# Variants of a minibinder against a Gp49 family protein

The target was a Gp49 family protein from Pseudomonadota.

Target sequence: MLNDQAVEQEIQEKGLTAPRVTVDHIFSMMNRVSFFFSQPAGTTSTFCHAYLDQKFYLATGHSACVSPENFDAELGRTIAERNVREQVSKRLWELEGYRLYAQLNGEKPIT

Starting binder sequence: MSEEIYEFLKSEAEEFLDELERMGPEAAGIENQTQYVLELLEERRDDEEFLEYMEEKLEELEARV

Folding the sequences together gives this model.
């Protein structure tokens, strides 16, 4: 079973150099991500909302506890943020994968 | 062994995150990239070559600070 470096070496050896979304590409996009928290009064819910360029919605992470006695504001934020970060990376891979597909297939701009 | 490398890199990245958090909002982008390193380390912790690649990325991030 090939690891990523072995796969890349085989790609170069076979001349399979068509464009693709890479870890480096997604890595660079992380610089453009921002997070906003909310905690509705009267609830144990904490939300973390992620945006690209402070405008384009990516994902929302959520934490809550059933018993109010277990609520901790800092822990709630940590859990919600961890959850949203996993969603952000998946979302960016999906969006960039489709964007590349559309470019390669000559799809017309949406008007 | 890949587990020992993973634990070392995780610890290094977490220490760097502590430093970045003290720097405030100007470091937010690098902080997000370092958090992504942690995600990738966990996802590929059994892949030594990938862990070496992440070490290089972490070193690049540290050099920007």
């Amino acid at each position: 079973m090939l690891n990523d470096q072995a796969v890349e070496q085989e790609i170069q050896e076979k001349g399979l150099t068509a464009p693709r979304v890479t870890v480096d590409h997604i890595f660079s996009m992380m610089n453009r991500v921002s997070f906003f928290f909310s905690q509705p009064a009267g609830t144990t819910s904490t939300f973390c909302h992620a945006y690209l360029d402070q405008k384009f919605y990516l994902a929302t992470g959520h934490s809550a506890c059933v018993s109010p006695e277990n609520f901790d504001a800092e822990l709630g934020r940590t859990i919600a943020e961890r959850n949203v970060r996993e969603q952000v990376s998946k979302r960016l891979w999906e969006l960039e994968g489709y964007r590349l597909y559309a470019q390669l297939n000559g799809e017309k701009p949406i008007t | 062994m890949s587990e020992e490398i993973y634990e070392f890199l995780k610890s290094e990245a977490e220490e760097f995150l502590d430093e970045l958090e003290r720097m405030g909002p100007e470091a937010a982008g690098i902080e997000n990239q370092t958090q992504y390193v942690l995600e990738l380390l966990e996802e590929r912790r059994d892949d030594e070559e990938f862990l070496e690649y992440m070490e290089e990325k972490l070193e690049e991030l540290e050099a920007r600070v």

All structures and binding effects described here were predicted by computation, and none was measured.

## Gln33Leu and Tyr36Ile

The Gln33Leu/Tyr36Ile variant was predicted to associate far less readily than the starting binder, which remained the working design. Binder Gln33 had hydrogen-bonded to the backbone of target Phe27 and lain against Phe27, Met30 and Asn31. Binder Tyr36 had contacted target Ile26, Phe27, Met30 and Ser89 and hydrogen-bonded to Trp93. Neither aliphatic replacement could supply those bonds, and no reliable complex emerged.

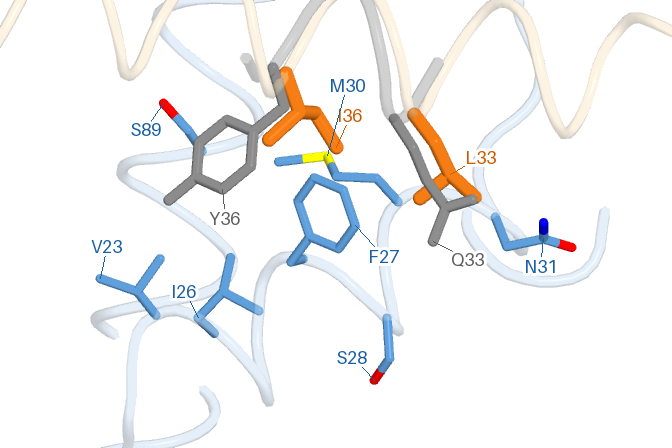
Gln33Leu and Tyr36Ile overlaid on the earlier pose near target Ile26, Phe27 and Met30, with old side chains gray, new ones orange and target residues blue. Each close-up shows one of several predicted models, with close polar atoms joined by dashes; the description keeps to bonds found in a majority of the models.

## Gln33His

With Gln33His alone, the binder was expected to bind far less tightly, and its placement became uncertain. Histidine is polar, but its rigid ring probably could not reach the backbone of target Phe27 as the flexible glutamine had.

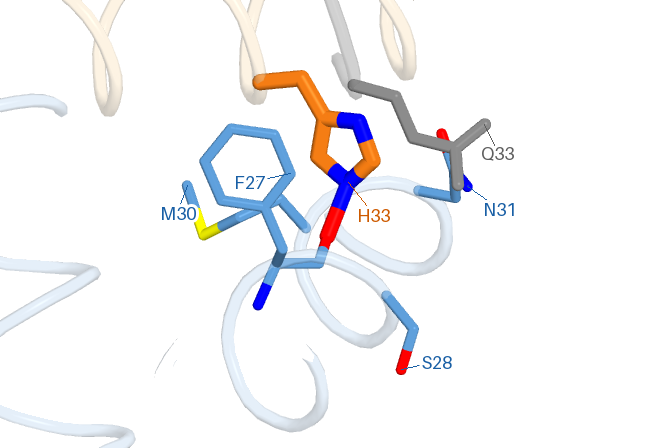
Gln33His beside target Phe27, Met30 and Asn31.

## Tyr36Glu and Arg44Asp

Tyr36Glu and Arg44Asp were introduced together, and predicted affinity fell sharply. No dependable binding mode was found. Binder Arg44 had made no persistent target contact, so the likelier cause was the exchange of an aromatic ring for a carboxylate against hydrophobic target Ile26, Phe27 and Met30.

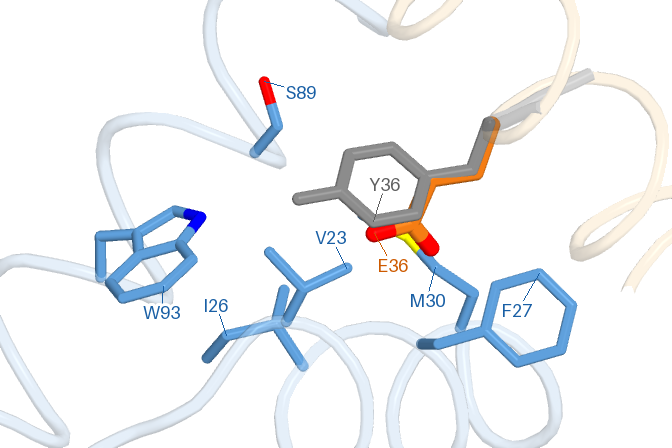
Tyr36Glu overlaid on the earlier pose near target Ile26, Phe27, Met30 and Trp93.

## Gln33Ile and Glu39Met

The Gln33Ile/Glu39Met variant was modelled as associating less readily. Ile33 still touched target Phe27 and Asn31 but lacked the backbone hydrogen bond and the Met30 contact. Met39 rested against target Glu86, whereas Glu39 had hydrogen-bonded to Ser89. Binder Leu40 and Met54 reached target Phe27, while Leu61 left it and Tyr53 left target Val23. The new packing apparently did not make up for these losses.

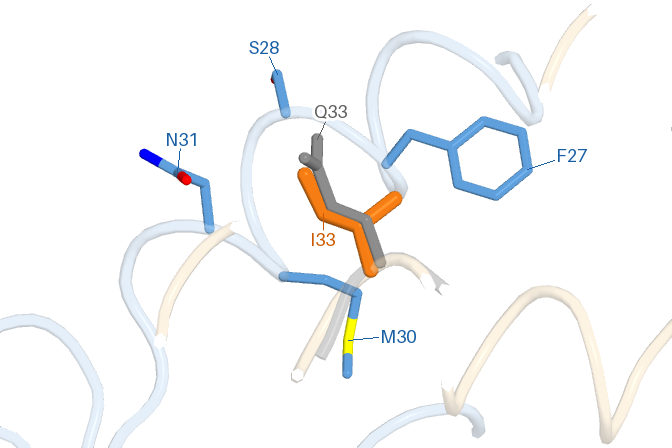
Gln33Ile beside target Phe27, Met30 and Asn31.

## Gly29Ile and Glu49His

With Gly29Ile and Glu49His, computed binding was much weaker, and the complex was poorly defined. Binder Gly29 had only grazed target Met30 and Asn31, as Glu49 had target Asn3. A branched side chain in place of glycine may have crowded the target helix or strained the binder backbone.

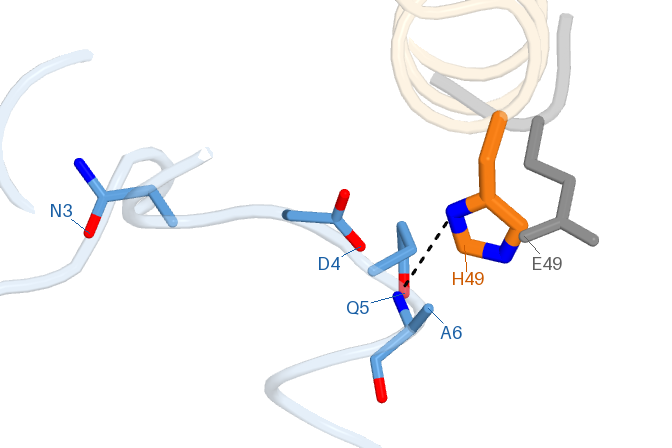
Glu49His near target Asn3, Asp4 and Gln5.

## Val37Pro and Leu61Ala

Val37Pro and Leu61Ala were combined, and expected affinity dropped steeply. Both original residues had rested on target Phe27, and the variant could not be placed reliably. Proline may have distorted the binder's second helix, while alanine removed hydrophobic surface from the third.

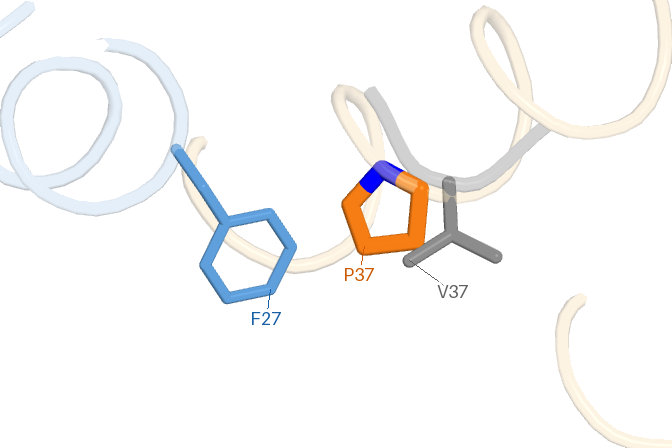
Val37Pro overlaid on the earlier pose beside target Phe27.

## Gln33Ala and Tyr36Phe

The Gln33Ala/Tyr36Phe variant was predicted to associate much less readily and had no well-defined bound position. Phenylalanine kept the ring but lacked the hydroxyl suited to bonding with target Trp93, and alanine removed the amide directed at target Phe27. The pairing left open whether the ring alone would suffice.

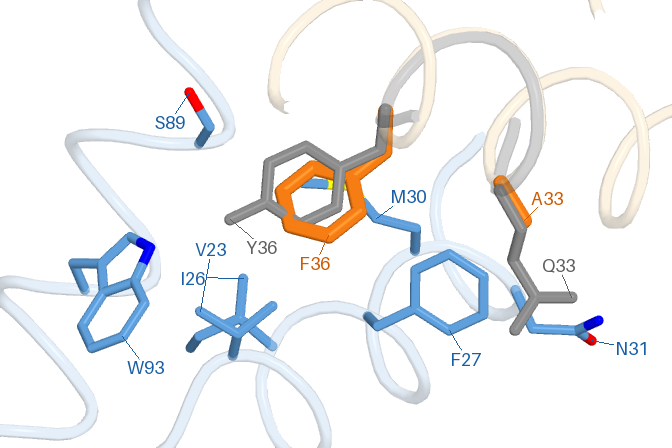
Gln33Ala and Tyr36Phe overlaid on the earlier pose near target Phe27, Met30 and Trp93.

## Glu49Ala

With Glu49Ala, the modelled binder held the target about as tightly as before. Alanine lay against target Asn3, which glutamate had only brushed, suggesting that this peripheral contact mattered little. The change was not kept.

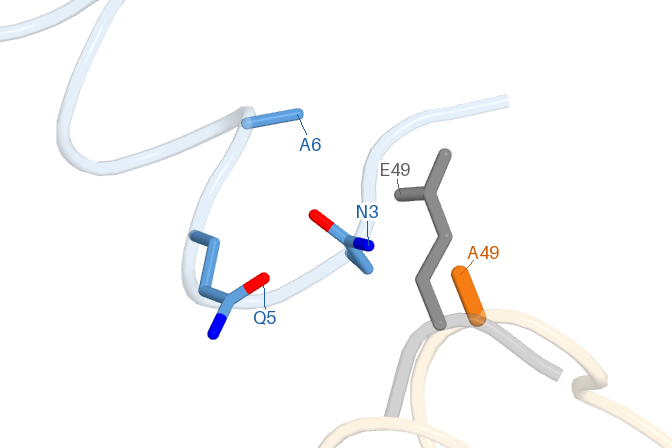
Glu49Ala near target Asn3, Gln5 and Ala6.

## Val37Thr and Phe50Tyr

Val37Thr and Phe50Tyr were made together, and predicted affinity fell. Thr37 scarcely reached target Phe27, against which valine had packed. Tyr50 remained marginal, skimming target Val23 as well as Asp4. Replacing a methyl with a hydroxyl beside the target's aromatic ring was a plausible cause.

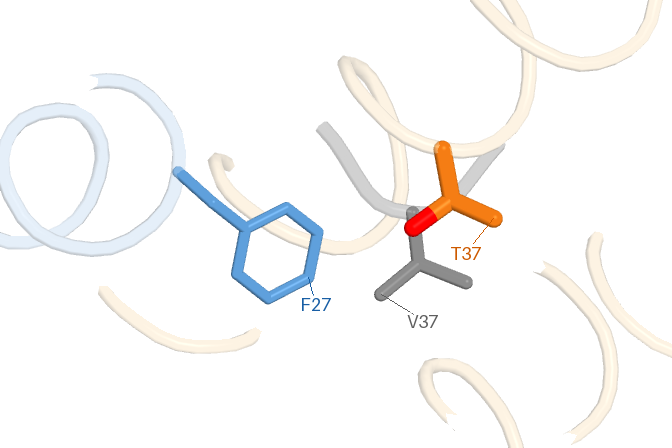
Val37Thr beside target Phe27.

## Gly29Tyr and Gln33His

The Gly29Tyr/Gln33His variant was computed to associate far less readily, without a credible bound arrangement. His33 had already produced this result alone, so the effect of a bulky ring near target Met30 and Asn31 could not be judged.

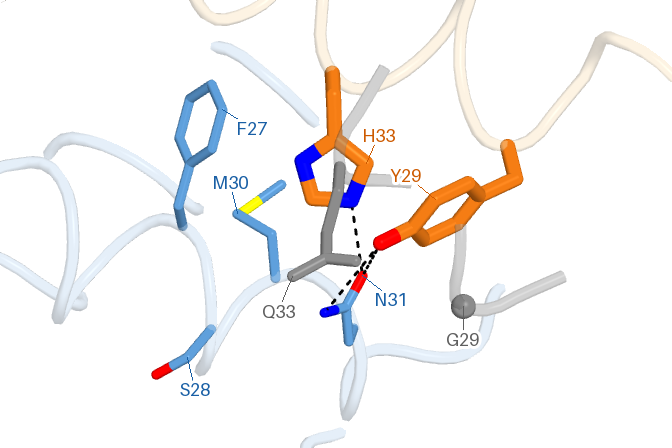
Gly29Tyr and Gln33His near target Phe27, Met30 and Asn31.

## Asn32Ile and Glu49Pro

With Asn32Ile and Glu49Pro, the binder was expected to bind much less tightly, and no dependable complex formed. Binder Asn32 had packed against target Met30 and hydrogen-bonded to Arg85 and to the backbone of Met30 and strand residue Val33. Isoleucine could not reproduce these bonds, although proline may also have disturbed the binder's third helix.

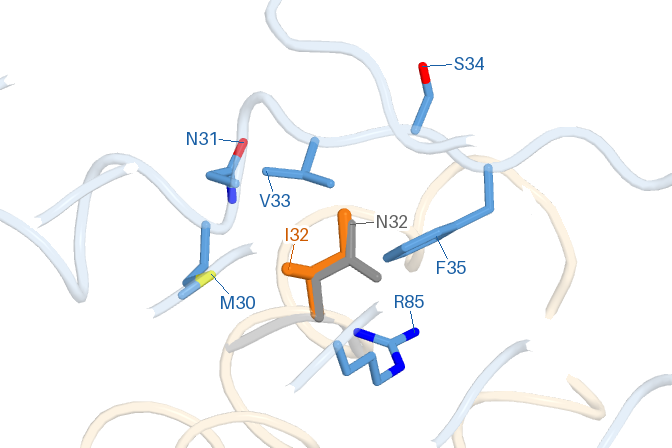
Asn32Ile overlaid on the earlier pose near target Met30, Val33 and Arg85.

## Gln35Phe

Gln35Phe was introduced alone, and predicted affinity rose. Both the old and new side chains lay against target Arg85. An aromatic face offers arginine a broader surface and possible cation–π attraction, which may explain the gain. This variant became the working design.

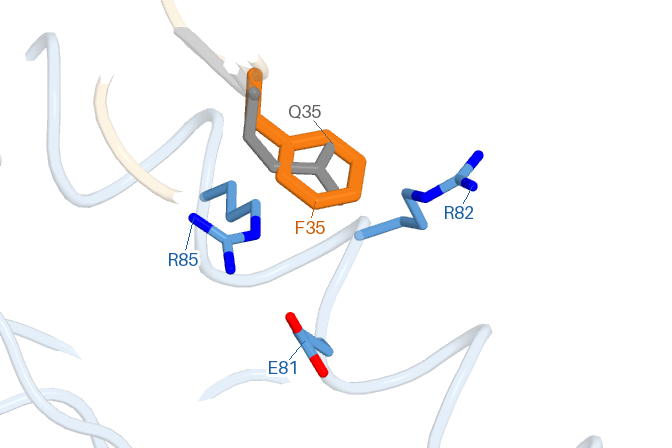
Gln35Phe near target Glu81, Arg82 and Arg85.

## Gln33Leu and Glu49Ala

The Gln33Leu/Glu49Ala variant was modelled as associating far less readily than the working design. Leu33 packed against target Phe27 and Met30 but lost glutamine's hydrogen bonds, here to Asn31 as well as the Phe27 backbone. Position 49 traded contact with target Gln5 for a glancing one with Asn3. Binder Leu40 and Met54 replaced Leu61 against target Phe27. Since Glu49Ala had earlier been neutral, leucine was the probable cause.

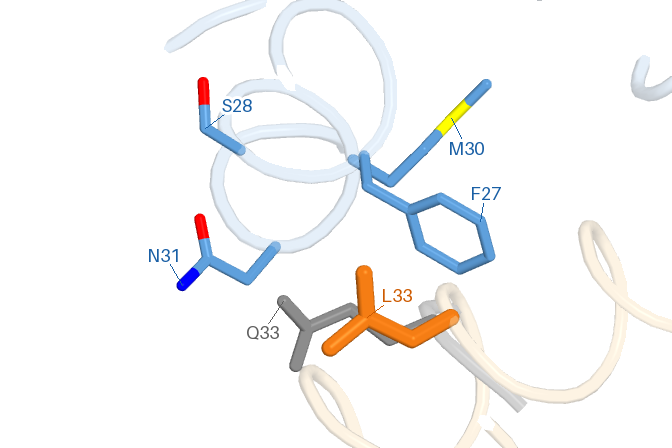
Gln33Leu beside target Phe27, Met30 and Asn31.

## Glu49Ala with Phe35 present

With only Glu49Ala added to the working design, computed binding was about as tight. Alanine retained the contact with target Gln5. Binder Asp47 gained a hydrogen bond to the backbone of target Asp4 but also approached its negative charge. The working design was left unchanged.

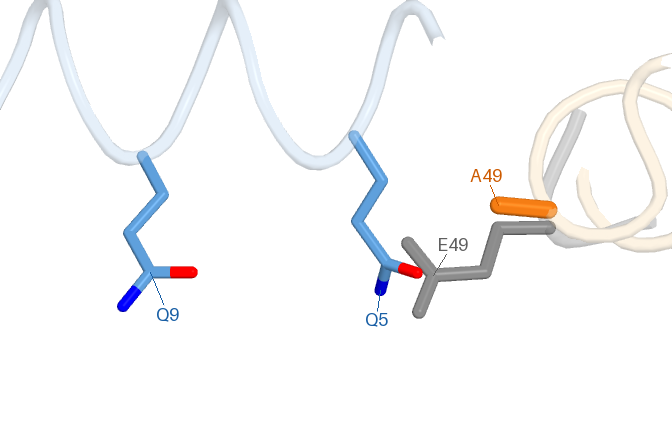
Glu49Ala near target Gln5 and Gln9.

## Leu61Phe

Leu61Phe was made alone, and expected affinity fell sharply. Binder Leu61 had packed against target Phe27, whereas the variant could not be positioned reliably. The larger, stiffer ring may not have fitted among the binder side chains gathered there.

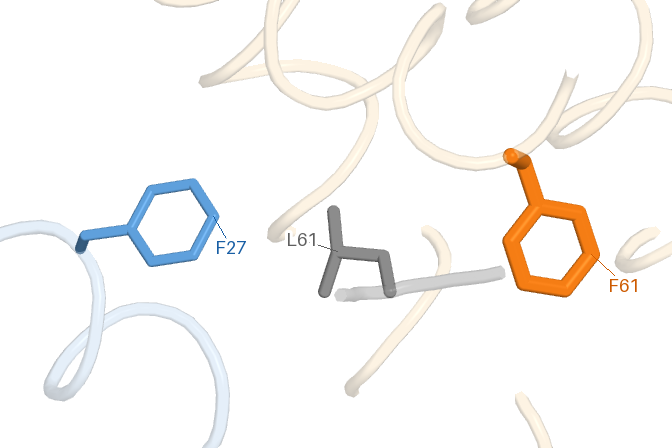
Leu61Phe overlaid on the earlier pose beside target Phe27.

## Asn32Asp and Tyr36His

The Asn32Asp/Tyr36His variant was predicted to associate much less readily, with no convincing complex. Aspartate lacks asparagine's ability to donate hydrogen bonds to the backbone around target Met30 and Val33. Histidine offered less hydrophobic surface to target Ile26, Phe27 and Met30. Either change could have been responsible.

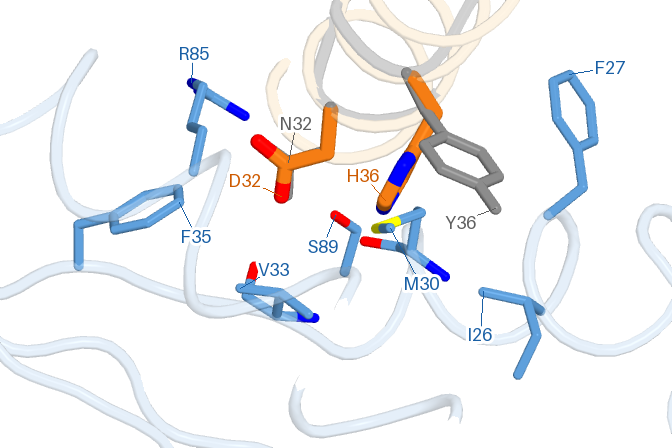
Asn32Asp and Tyr36His overlaid on the earlier pose near target Phe27, Met30, Val33 and Arg85.

## Glu49Ala and Tyr53Arg

With Glu49Ala and Tyr53Arg, the binder was expected to bind more tightly, and both changes entered the working design. Tyr53 had touched target Val23 and hydrogen-bonded to Asp24; Arg53 formed a salt bridge with Asp24, while binder Lys57 lost its own. Ala49 made no lasting target contact. Binder Leu40 and Met54 joined the packing around target Phe27, and Gln33 lost its Phe27 backbone bond and its packing against target Asn31. Because Glu49Ala alone had been neutral, arginine probably supplied the gain.

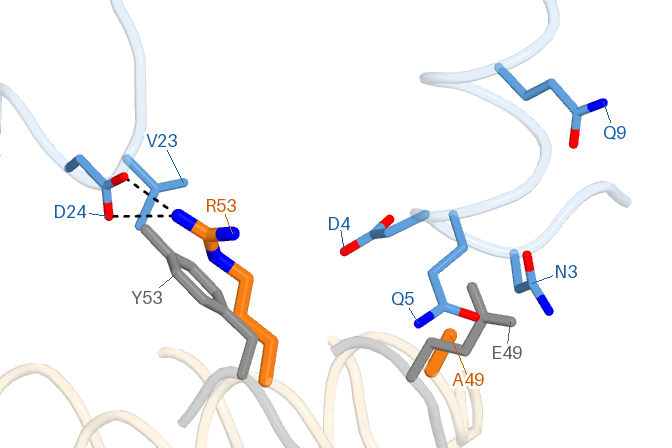
Glu49Ala and Tyr53Arg near target Gln5, Val23 and Asp24.

## Glu31Arg and Gln33Glu

Glu31Arg and Gln33Glu were added together, and predicted affinity rose, so both were retained. Binder Glu31 had sat near the like charge of target Glu81; Arg31 formed a salt bridge with it, although close to positive Arg85. Glu33, shaped like glutamine, kept the target Phe27 contact and Asn31 hydrogen bond and added packing against Asn31. Binder Asn32 no longer packed against target Met30. Turning repulsion into attraction was a plausible explanation, but neither change was tested alone.

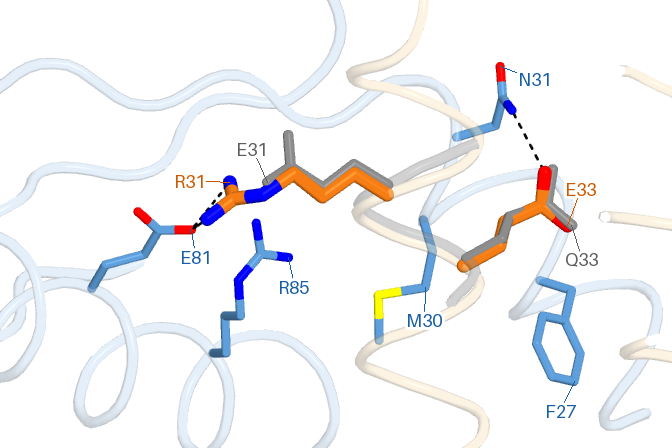
Glu31Arg and Gln33Glu near target Phe27, Asn31, Glu81 and Arg85.

## Final design

The best design carried Glu31Arg, Gln33Glu, Gln35Phe, Glu49Ala and Tyr53Arg. It was predicted to bind far better than the starting binder, with a confidently modelled interface.

Final binder sequence: MSEEIYEFLKSEAEEFLDELERMGPEAAGIRNETFYVLELLEERRDDEAFLERMEEKLEELEARV

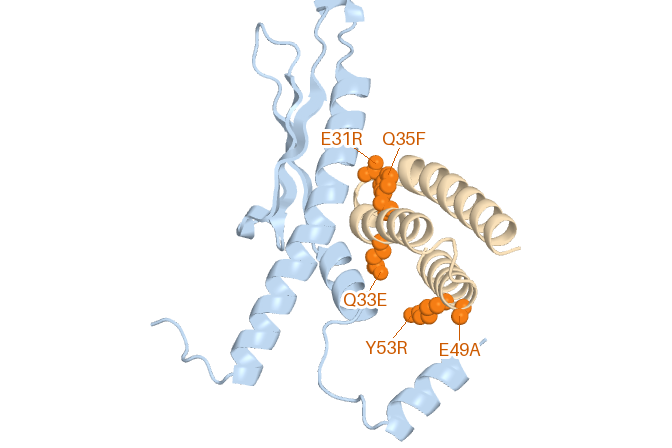
The final complex, with the target pale blue, the binder pale orange and side chains that differ from the start as orange spheres.

## What the predictions favored

The predictions favored hydrophobic packing around target Phe27, supplied by binder Tyr36, Val37, Leu40, Met54 and the aliphatic stem of Lys57. Polar anchors accompanied it: binder Asn32 to the target backbone and Arg85, Tyr36 to target Trp93, and Glu39 to target Ser89. Binder position 33 suited glutamine or, alongside Arg31, glutamate, both able to hydrogen-bond to target Asn31.

Predicted gains came with an aromatic ring at binder position 35 against target Arg85, and with arginines at binder positions 53 and 31 facing target Asp24 and Glu81. Position 49 tolerated alanine.

The predictions argued against histidine or aliphatic residues at binder position 33 and phenylalanine at 61. They also disfavored replacing Gly29, Asn32, Tyr36 or Val37 and placing proline in the helices, although that evidence came only from combined changes.